Designing a minibinder against a Prevotella methyltransferase

The target is methylated-DNA--protein-cysteine methyltransferase from Prevotella sp. P2-180.

Target sequence: MVSSPWGYLILTADEESLISCTWTDMCHEEYCEECGKQSEYEQPECIKAAKQQLEEYFCGKRKTFDLPLRLCGTDFQTSVWRQLRLIPYGSTISYSYLASIIGNPKAARAVAQACHCNPFAVIIPCHRVIGSNGSLTGYAAGLKRKQGLLDIERG

Starting minibinder, 65 residues: SEEEYYKLYERYKKMGEEAEDVEEFIRRTREEVERRRGEMSEEERIVFYFILYRLEQLKKKRENQ

The two are predicted to dock like this:
């Protein structure tokens, strides 16, 4: 579990790659109670790296991630997620522009759904995609978290 | 790598901010991307599309002054 100003992130992985990074409303104490039997579990190196890099990001010291991710999804979903990874720190783009880059400007709704299904909160920066008028429009884990991430990146 | 692409983006963003004629800079950048399409990876091309998006926002901001 990784702490942030807007709650905790839960990481899952196999031995080599991250599988998910997910916001939780569970507090640290609740998580520790559930994982008390797992306190002896040695964490994979990719989990240790993800914890370190996310902590650096929340401190404002890291602008890109270097982590092995296992992307599991449809071809369309993985295409969107790969493009999201390329959106620069401190920048935002519109859903419609991202749809046009993918080659289907009418697919903004489908792009938004793929962003909603992003398995790697923060690490794959779906929070950097906003409405054409500058509105946040949506975020799987809530608009307060989306705004918070953007506020970090404005620096 | 993400870091290399972030540096590429930042370089072009700064060049656009320093350009006397941002429209001309945008035009030249688009022409470069088209000419180099066969040499670029898909990732590099996408980063240039994000660069162009940012430069268009800069142009719009200057027009509102």
């Amino acid at each position: 579990m990784v702490s942030s100003p807007w709650g905790y992130l839960i990481l899952t992985a196999d031995e080599e790659s991250l599988i998910s990074c997910t916001w939780t409303d569970m507090c640290h104490e609740e998580y520790c109670e559930e994982c008390g039997k797992q306190s002896e579990y040695e964490q994979p190196e990719c989990i240790k790296a993800a914890k370190q890099q996310l902590e650096e990001y929340f401190c404002g010291k890291r602008k890109t991630f270097d982590l092995p991710l296992r992307l599991c999804g449809t071809d369309f979903q993985t295409s969107v997620w790969r493009q999201l990874r390329l959106i620069p720190y401190g920048s935002t783009i519109s859903y419609s522009y991202l749809a046009s880059i993918i080659g289907n400007p009418k697919a903004a709704r489908a792009v938004a759904q793929a962003c909603h299904c992003n398995p790697f909160a923060v690490i794959i920066p779906c929070h950097r995609v906003i409405g054409s008028n500058g509105s946040l429009t949506g975020y799987a884990a809530g608009l307060k978290r989306k705004q918070g991430l953007l506020d970090i990146e404005r620096g | 790598s993400e870091e290399e692409y972030y540096k590429l983006y930042e370089r072009y963003k700064k060049m656009g901010e320093e350009a006397e004629d941002v429209e001309e800079f945008i035009r030249r950048t688009r022409e470069e991307v088209e000419r180099r399409r066969g040499e670029m990876s898909e990732e590099e091309r996408i980063v240039f599309y994000f660069i162009l998006y940012r430069l268009e926002q800069l142009k719009k901001k200057r027009e509102n002054q």

All structures and effects on binding described here are computer predictions, not measurements.

Problem: Trial 1 makes E43Q+F50R in helix 3 of the binder. How does it compare with the starting design, its parent?

Solution: Predicted affinity falls sharply. In the parent, E43 rests on target L86, and F50 sits among the target's hydrophobic L86, I87, P88, I93 and I101. The variant cannot be placed reliably on the target. A charged arginine in that greasy patch is the likely cause, though neither change is tested alone.

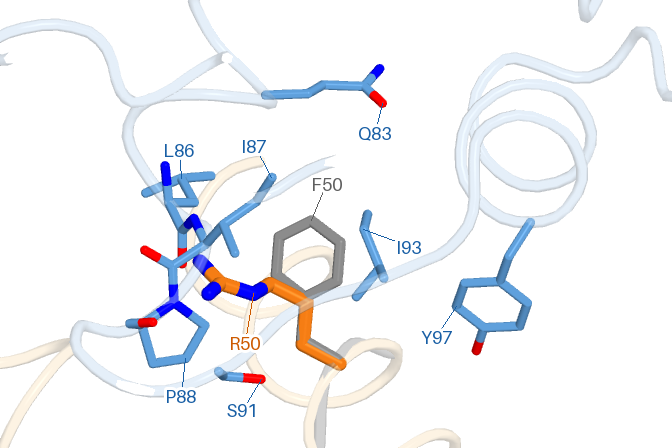
F50R, overlaid on the parent's pose, with the old side chain gray, the new one orange and target residues including L86, I87, P88 and I93 blue. Only one of the repeated predictions is pictured each time, with dashes for its possible hydrogen bonds; the description keeps to bonds found in a majority of the models.

Problem: What does R54N, also in helix 3, do in trial 2?

Solution: It gives a better predicted binder and becomes the parent. R54 has no lasting contact, whereas N54 lies against target S91 and hydrogen-bonds to the backbone of target T92. The short amide seems to suit this stretch of exposed backbone. Binder F50 also gains target Y97, while binder Y6, Y9 and I46 give up some contact.

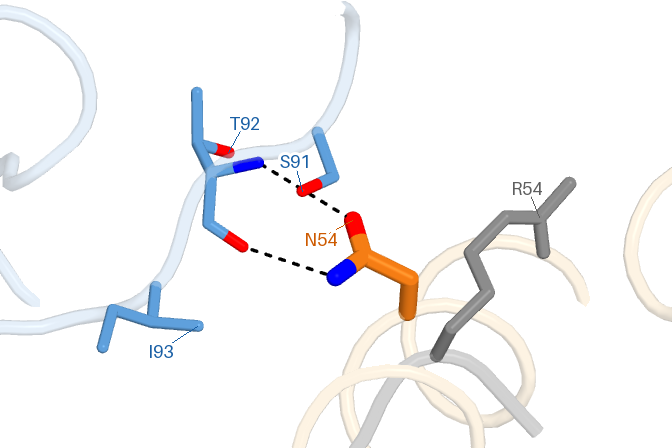
R54N beside target S91, T92 and I93.

Problem: Trial 3 enlarges neighboring aromatics in helix 3 with Y49W+F50Y. What follows?

Solution: The variant scores level with the parent and is not kept. W49 retains the backbone hydrogen bond to target Y97 and the contact with target I101. Y50 keeps the phenylalanine's packing and adds a hydrogen bond to the backbone of target Q83, but binder I46 loses target I101. Gain and loss may cancel.

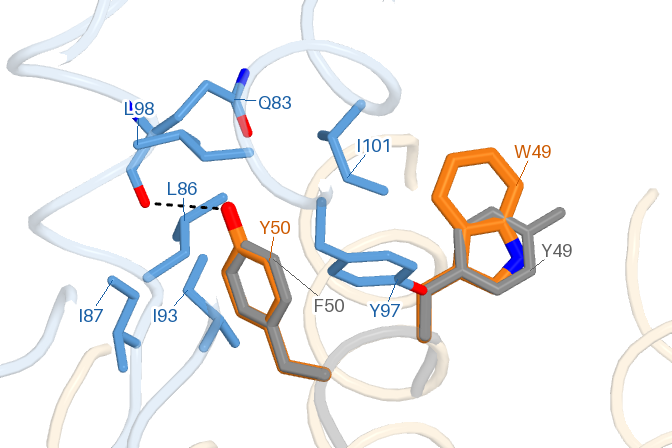
Y49W+F50Y near target Q83, L86, I93, Y97 and I101.

Problem: In trial 4, Y49F removes a hydroxyl from the binder. How does the design respond?

Solution: It scores far below the parent. F49 keeps the backbone bond to target Y97 but leaves target I101, which binder F50 picks up. Further along, binder N54 loses its bond to the target T92 backbone. That indirect loss may matter, but the contacts do not fully explain so large a drop.

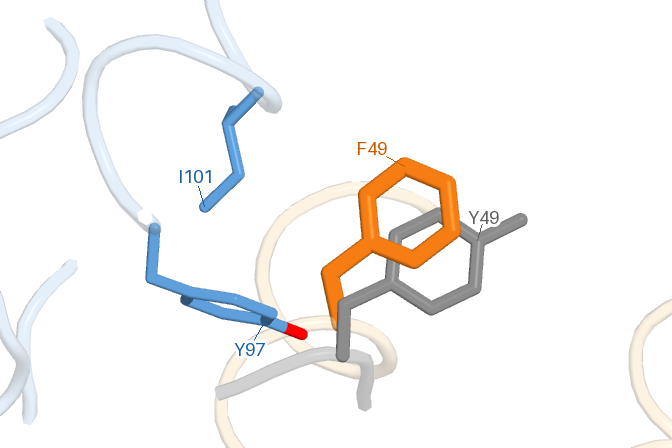
Y49F with target Y97 and I101.

Problem: Trial 5 alters helices 1 and 3 with E3Y+F50I. Which way does predicted affinity move?

Solution: Predicted affinity rises, and both changes carry forward. Y3, like E3, only grazes target T64. I50 holds on to target L86, I87 and I93 while giving up P88 and Y97. Elsewhere, binder E2 gains packing against target R85, and binder Y49 leaves target I101. A compact, branched side chain may fit the hydrophobic patch better than a ring, but its share cannot be separated from that of Y3.

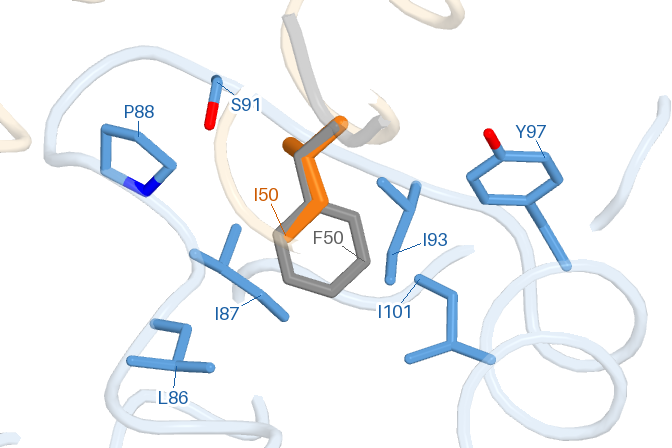
F50I among target L86, I87, P88, I93 and Y97.

Problem: How does Y6E+I46S, which makes helices 1 and 3 more polar, fare in trial 6?

Solution: It is a poorer predicted binder. Y6 lies against target K63 and Y89; E6 instead meets T64, P88 and Y89 and bonds to the Y89 backbone. S46 trades the isoleucine's packing on target L86 and I101 for a hydrogen bond to Q83. Binder Y9 also loses target G90, and binder N54 loses target S91. The new polar bonds apparently do not repay these losses.

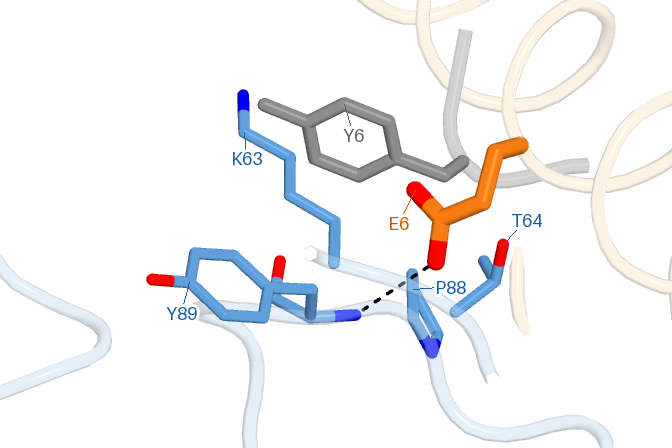
Y6E near target K63, T64, P88 and Y89.

Problem: Trial 7, Y49E+I50F, adds an acid to helix 3 and restores its phenylalanine. What is the result?

Solution: Predicted affinity falls. E49 keeps the backbone bond to target Y97, bonds further to that residue and reaches target I101. F50 regains target P88, while binder E2 stops packing against target R85. The mostly added contacts do not explain the fall. It fits a preference for isoleucine at position 50, although a charge beside target I101 could also be costly.

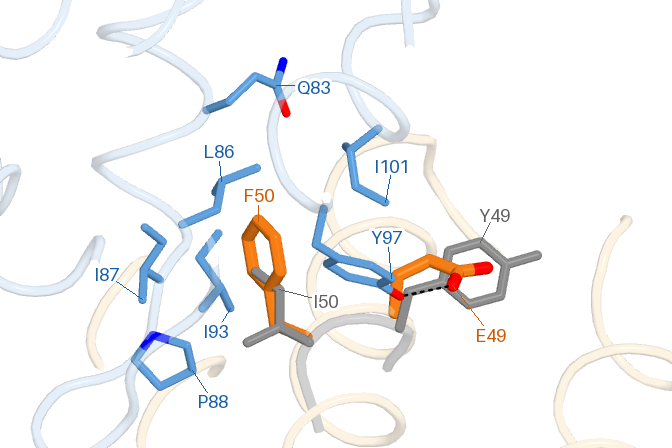
Y49E+I50F facing target L86, P88, I93, Y97 and I101.

Problem: What happens in trial 8, when Y9M replaces a ring in helix 1 with a flexible chain?

Solution: The design scores below the parent. Y9 covers P88, G90 and S91 in a target loop and hydrogen-bonds to the G90 backbone. M9 keeps only P88 and S91, and has no hydroxyl to offer. Binder K13 bonds to target G90 instead, but this seems an incomplete substitute, and binder E2 loses its packing on target R85.

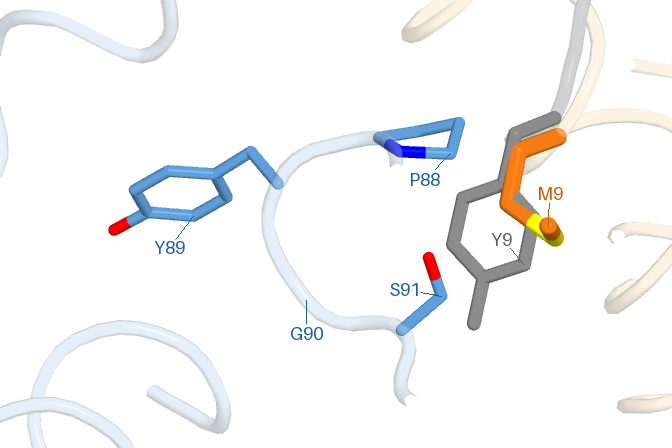
Y9M against target P88, Y89, G90 and S91.

Problem: Trial 9 exchanges tyrosines in helices 1 and 3 for other aromatics. Where does Y5W+Y6F+Y53W land?

Solution: It is a poorer predicted binder than the parent. Y5 rests on target L86, whereas W5 only brushes L86 and P88. F6 keeps target K63 and Y89. W53 still lies along target T92, I93 and Y97, but merely touches S94, where tyrosine bonds to the backbone. That missing bond is one plausible cause, though no change is isolated.

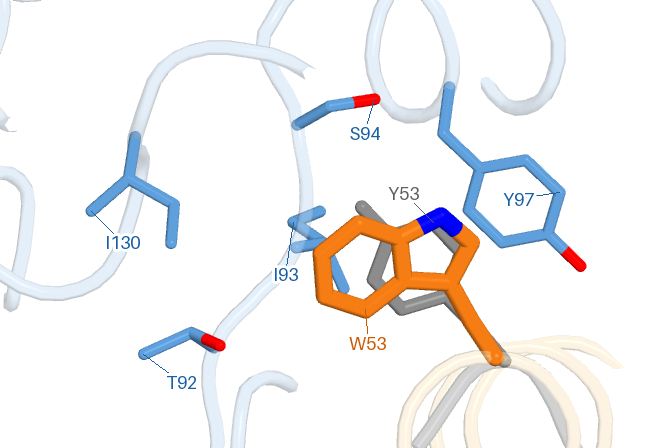
Y53W beside target T92, I93, S94 and Y97.

Problem: What does I46Q+N54M in helix 3 bring in trial 10?

Solution: Predicted affinity falls steeply. Q46 preserves the packing on target L86 and I101 and adds a hydrogen bond to Q83. M54, however, loses the asparagine's hold on target S91 and T92 and finds no stable replacement. Binder Y9 also comes off target G90. Position 54 is the likelier culprit, since asparagine there helps on its own in trial 2.

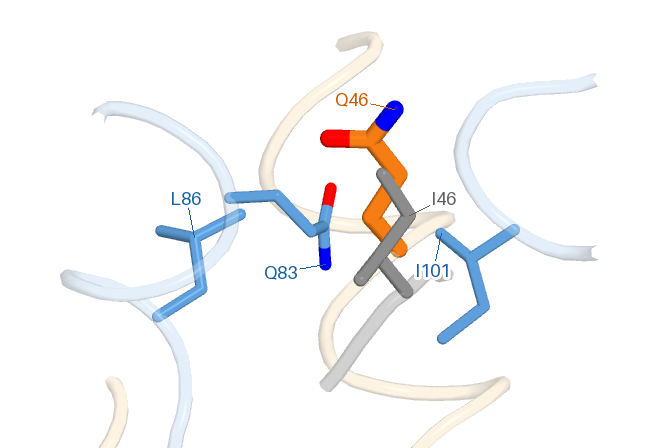
I46Q with target Q83, L86 and I101.

Problem: Trial 11 trims a helix 3 side chain with E43A. Does it matter?

Solution: Predicted affinity holds steady, and the parent stays. A43 touches target L86 just as E43 does, which suggests that this contact needs neither the charge nor the length of glutamate.

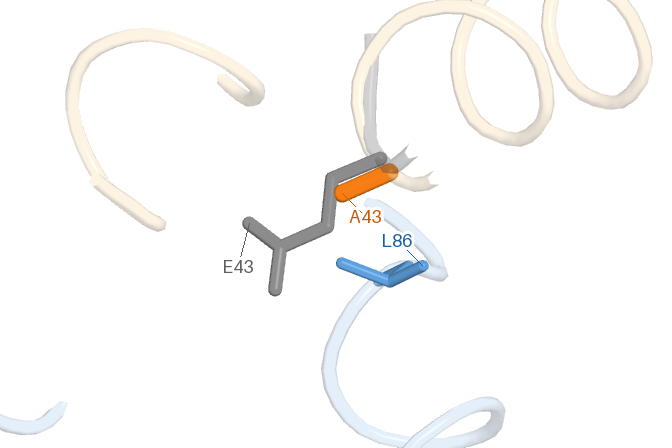
E43A next to target L86.

Problem: Trial 12 trims another helix 3 side chain with Y53T. Does this one matter?

Solution: The variant is a much poorer predicted binder. Y53 spans target T92, I93 and Y97 and bonds to the S94 backbone, while T53 keeps no consistent contact, probably because it is too short. Binder Y9 and Y49 also lose their bonds to target G90 and Y97 respectively, so the tyrosine may steady the wider interface.

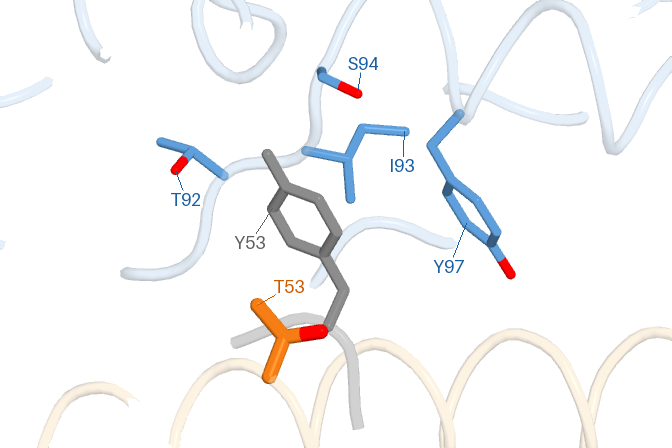
Y53T opposite target T92, I93, S94 and Y97.

Problem: In trial 13, E43D shortens the binder's side chain but keeps its charge. What is the effect?

Solution: It scores about the same as the parent and is not adopted. D43 still rests on target L86, again pointing to a tolerant position.

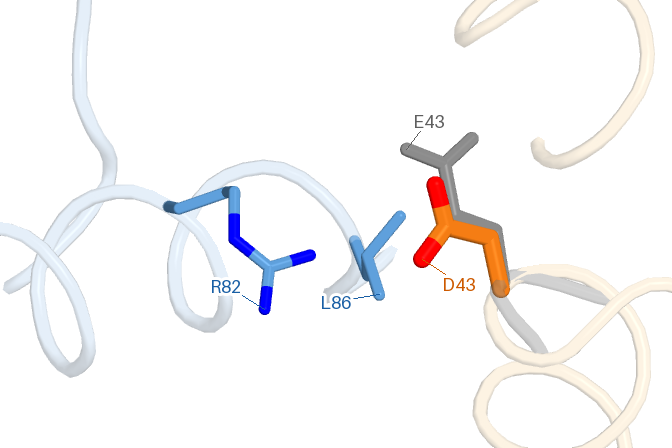
E43D near target R82 and L86.

Problem: How does trial 14, with Y3T+E43M+N54H across helices 1 and 3, compare?

Solution: It scores far below the parent. T3 turns a glancing contact with target T64 into a hydrogen bond, and M43 stays on target L86. H54 loses the asparagine's contacts with target S91 and T92; binder Y9 also leaves target G90, and binder I46 leaves target I101. The changes are not separated, but the echo of trial 10 suggests that even a polar ring cannot replace the small amide.

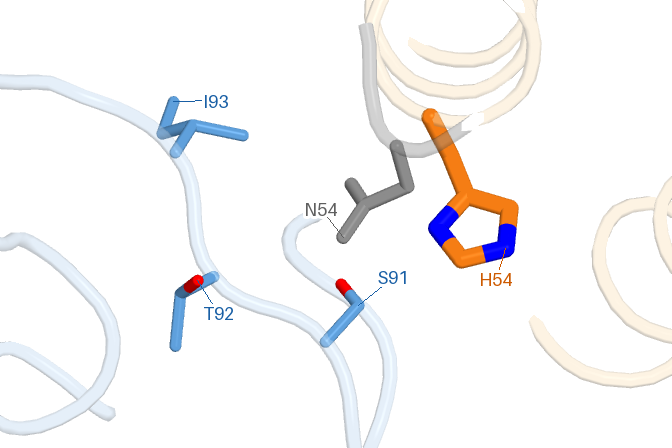
N54H beside target S91, T92 and I93.

Problem: What comes of removing one carbon from helix 3 with I46V in trial 15?

Solution: Predicted affinity is essentially unchanged, so I46 remains. Valine reaches the same target residues, L86 and I101, and appears to supply enough hydrophobic surface for both.

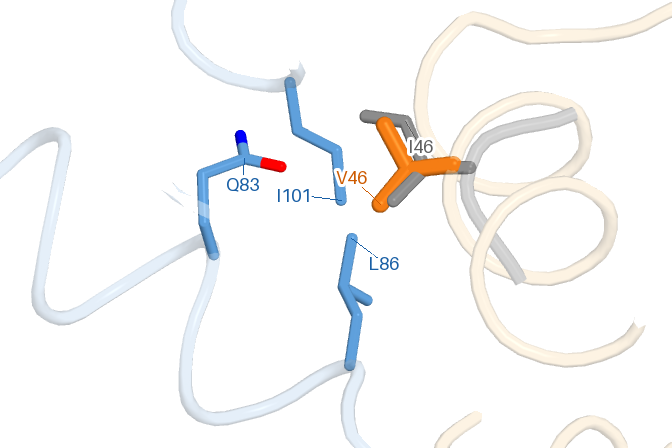
I46V with target Q83, L86 and I101.

Problem: Trial 16 combines Y5H+E43D+Y49L in helices 1 and 3. How does it do?

Solution: It scores above the parent, and all three changes are kept. H5 only skims target L86 and P88, where Y5 packs against L86, and D43 keeps its contact with target L86. L49 retains the backbone bond to target Y97 and adds packing against that residue, a natural role for leucine. E43D alone is neutral, so the gain probably involves L49, H5 or both.

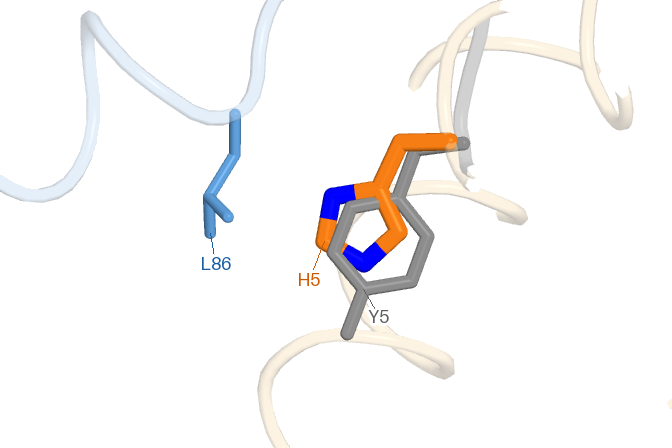
Y5H near target L86.

Problem: In trial 17, E2M removes a charge from the start of helix 1. What results?

Solution: It is an equally good predicted binder, and the parent stands. E2 touches target T64 and forms a salt bridge with target R85. M2 packs against both, while binder I50 loses target L86. Nonpolar contact seems able to stand in for the charge pair.

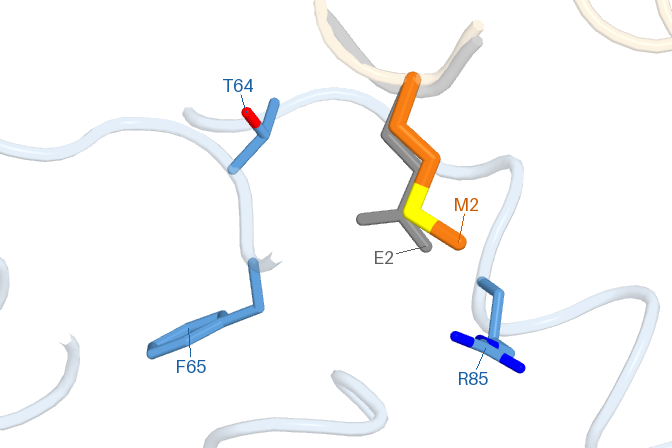
E2M beside target T64, F65 and R85.

The best design comes from trial 16. It carries E3Y+Y5H+E43D+Y49L+F50I+R54N and is a far better predicted binder than the starting design, with a confidently modelled interface.

Final sequence: SEYEHYKLYERYKKMGEEAEDVEEFIRRTREEVERRRGEMSEDERIVFLIILYNLEQLKKKRENQ

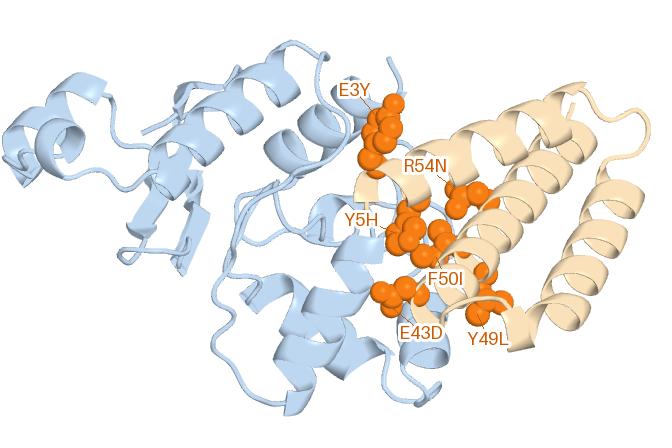
The final complex, with the target pale blue, the binder pale orange and side chains that differ from the start as orange spheres.

Against this target, the predictions favor a binder that hydrogen-bonds to the backbone of the loop from G90 to S94 while covering the adjacent hydrophobic patch. Binder Y9, N54 and Y53 bond to target G90, T92 and S94 respectively, and every trial that replaces one of them lowers predicted affinity. The tyrosines offer a ring with a hydroxyl at its tip, and the asparagine a short amide.

For the patch of target L86, I87, I93, Y97 and I101, the predictions favor aliphatic binder residues: isoleucine or valine at 46, leucine at 49 and isoleucine at 50, though the last two arrive only alongside other changes. Binder Y6 covers target K63 and Y89. Binder position 43 accepts glutamate, aspartate or alanine, and position 2 glutamate or methionine.

The predictions disfavor phenylalanine at binder position 49, methionine at 9, threonine at 53 and bulkier residues at 54. On the evidence of combined changes, they also argue against charges at 6, 49 or 50 and against giving up hydrophobic packing at 46 for a hydrogen bond.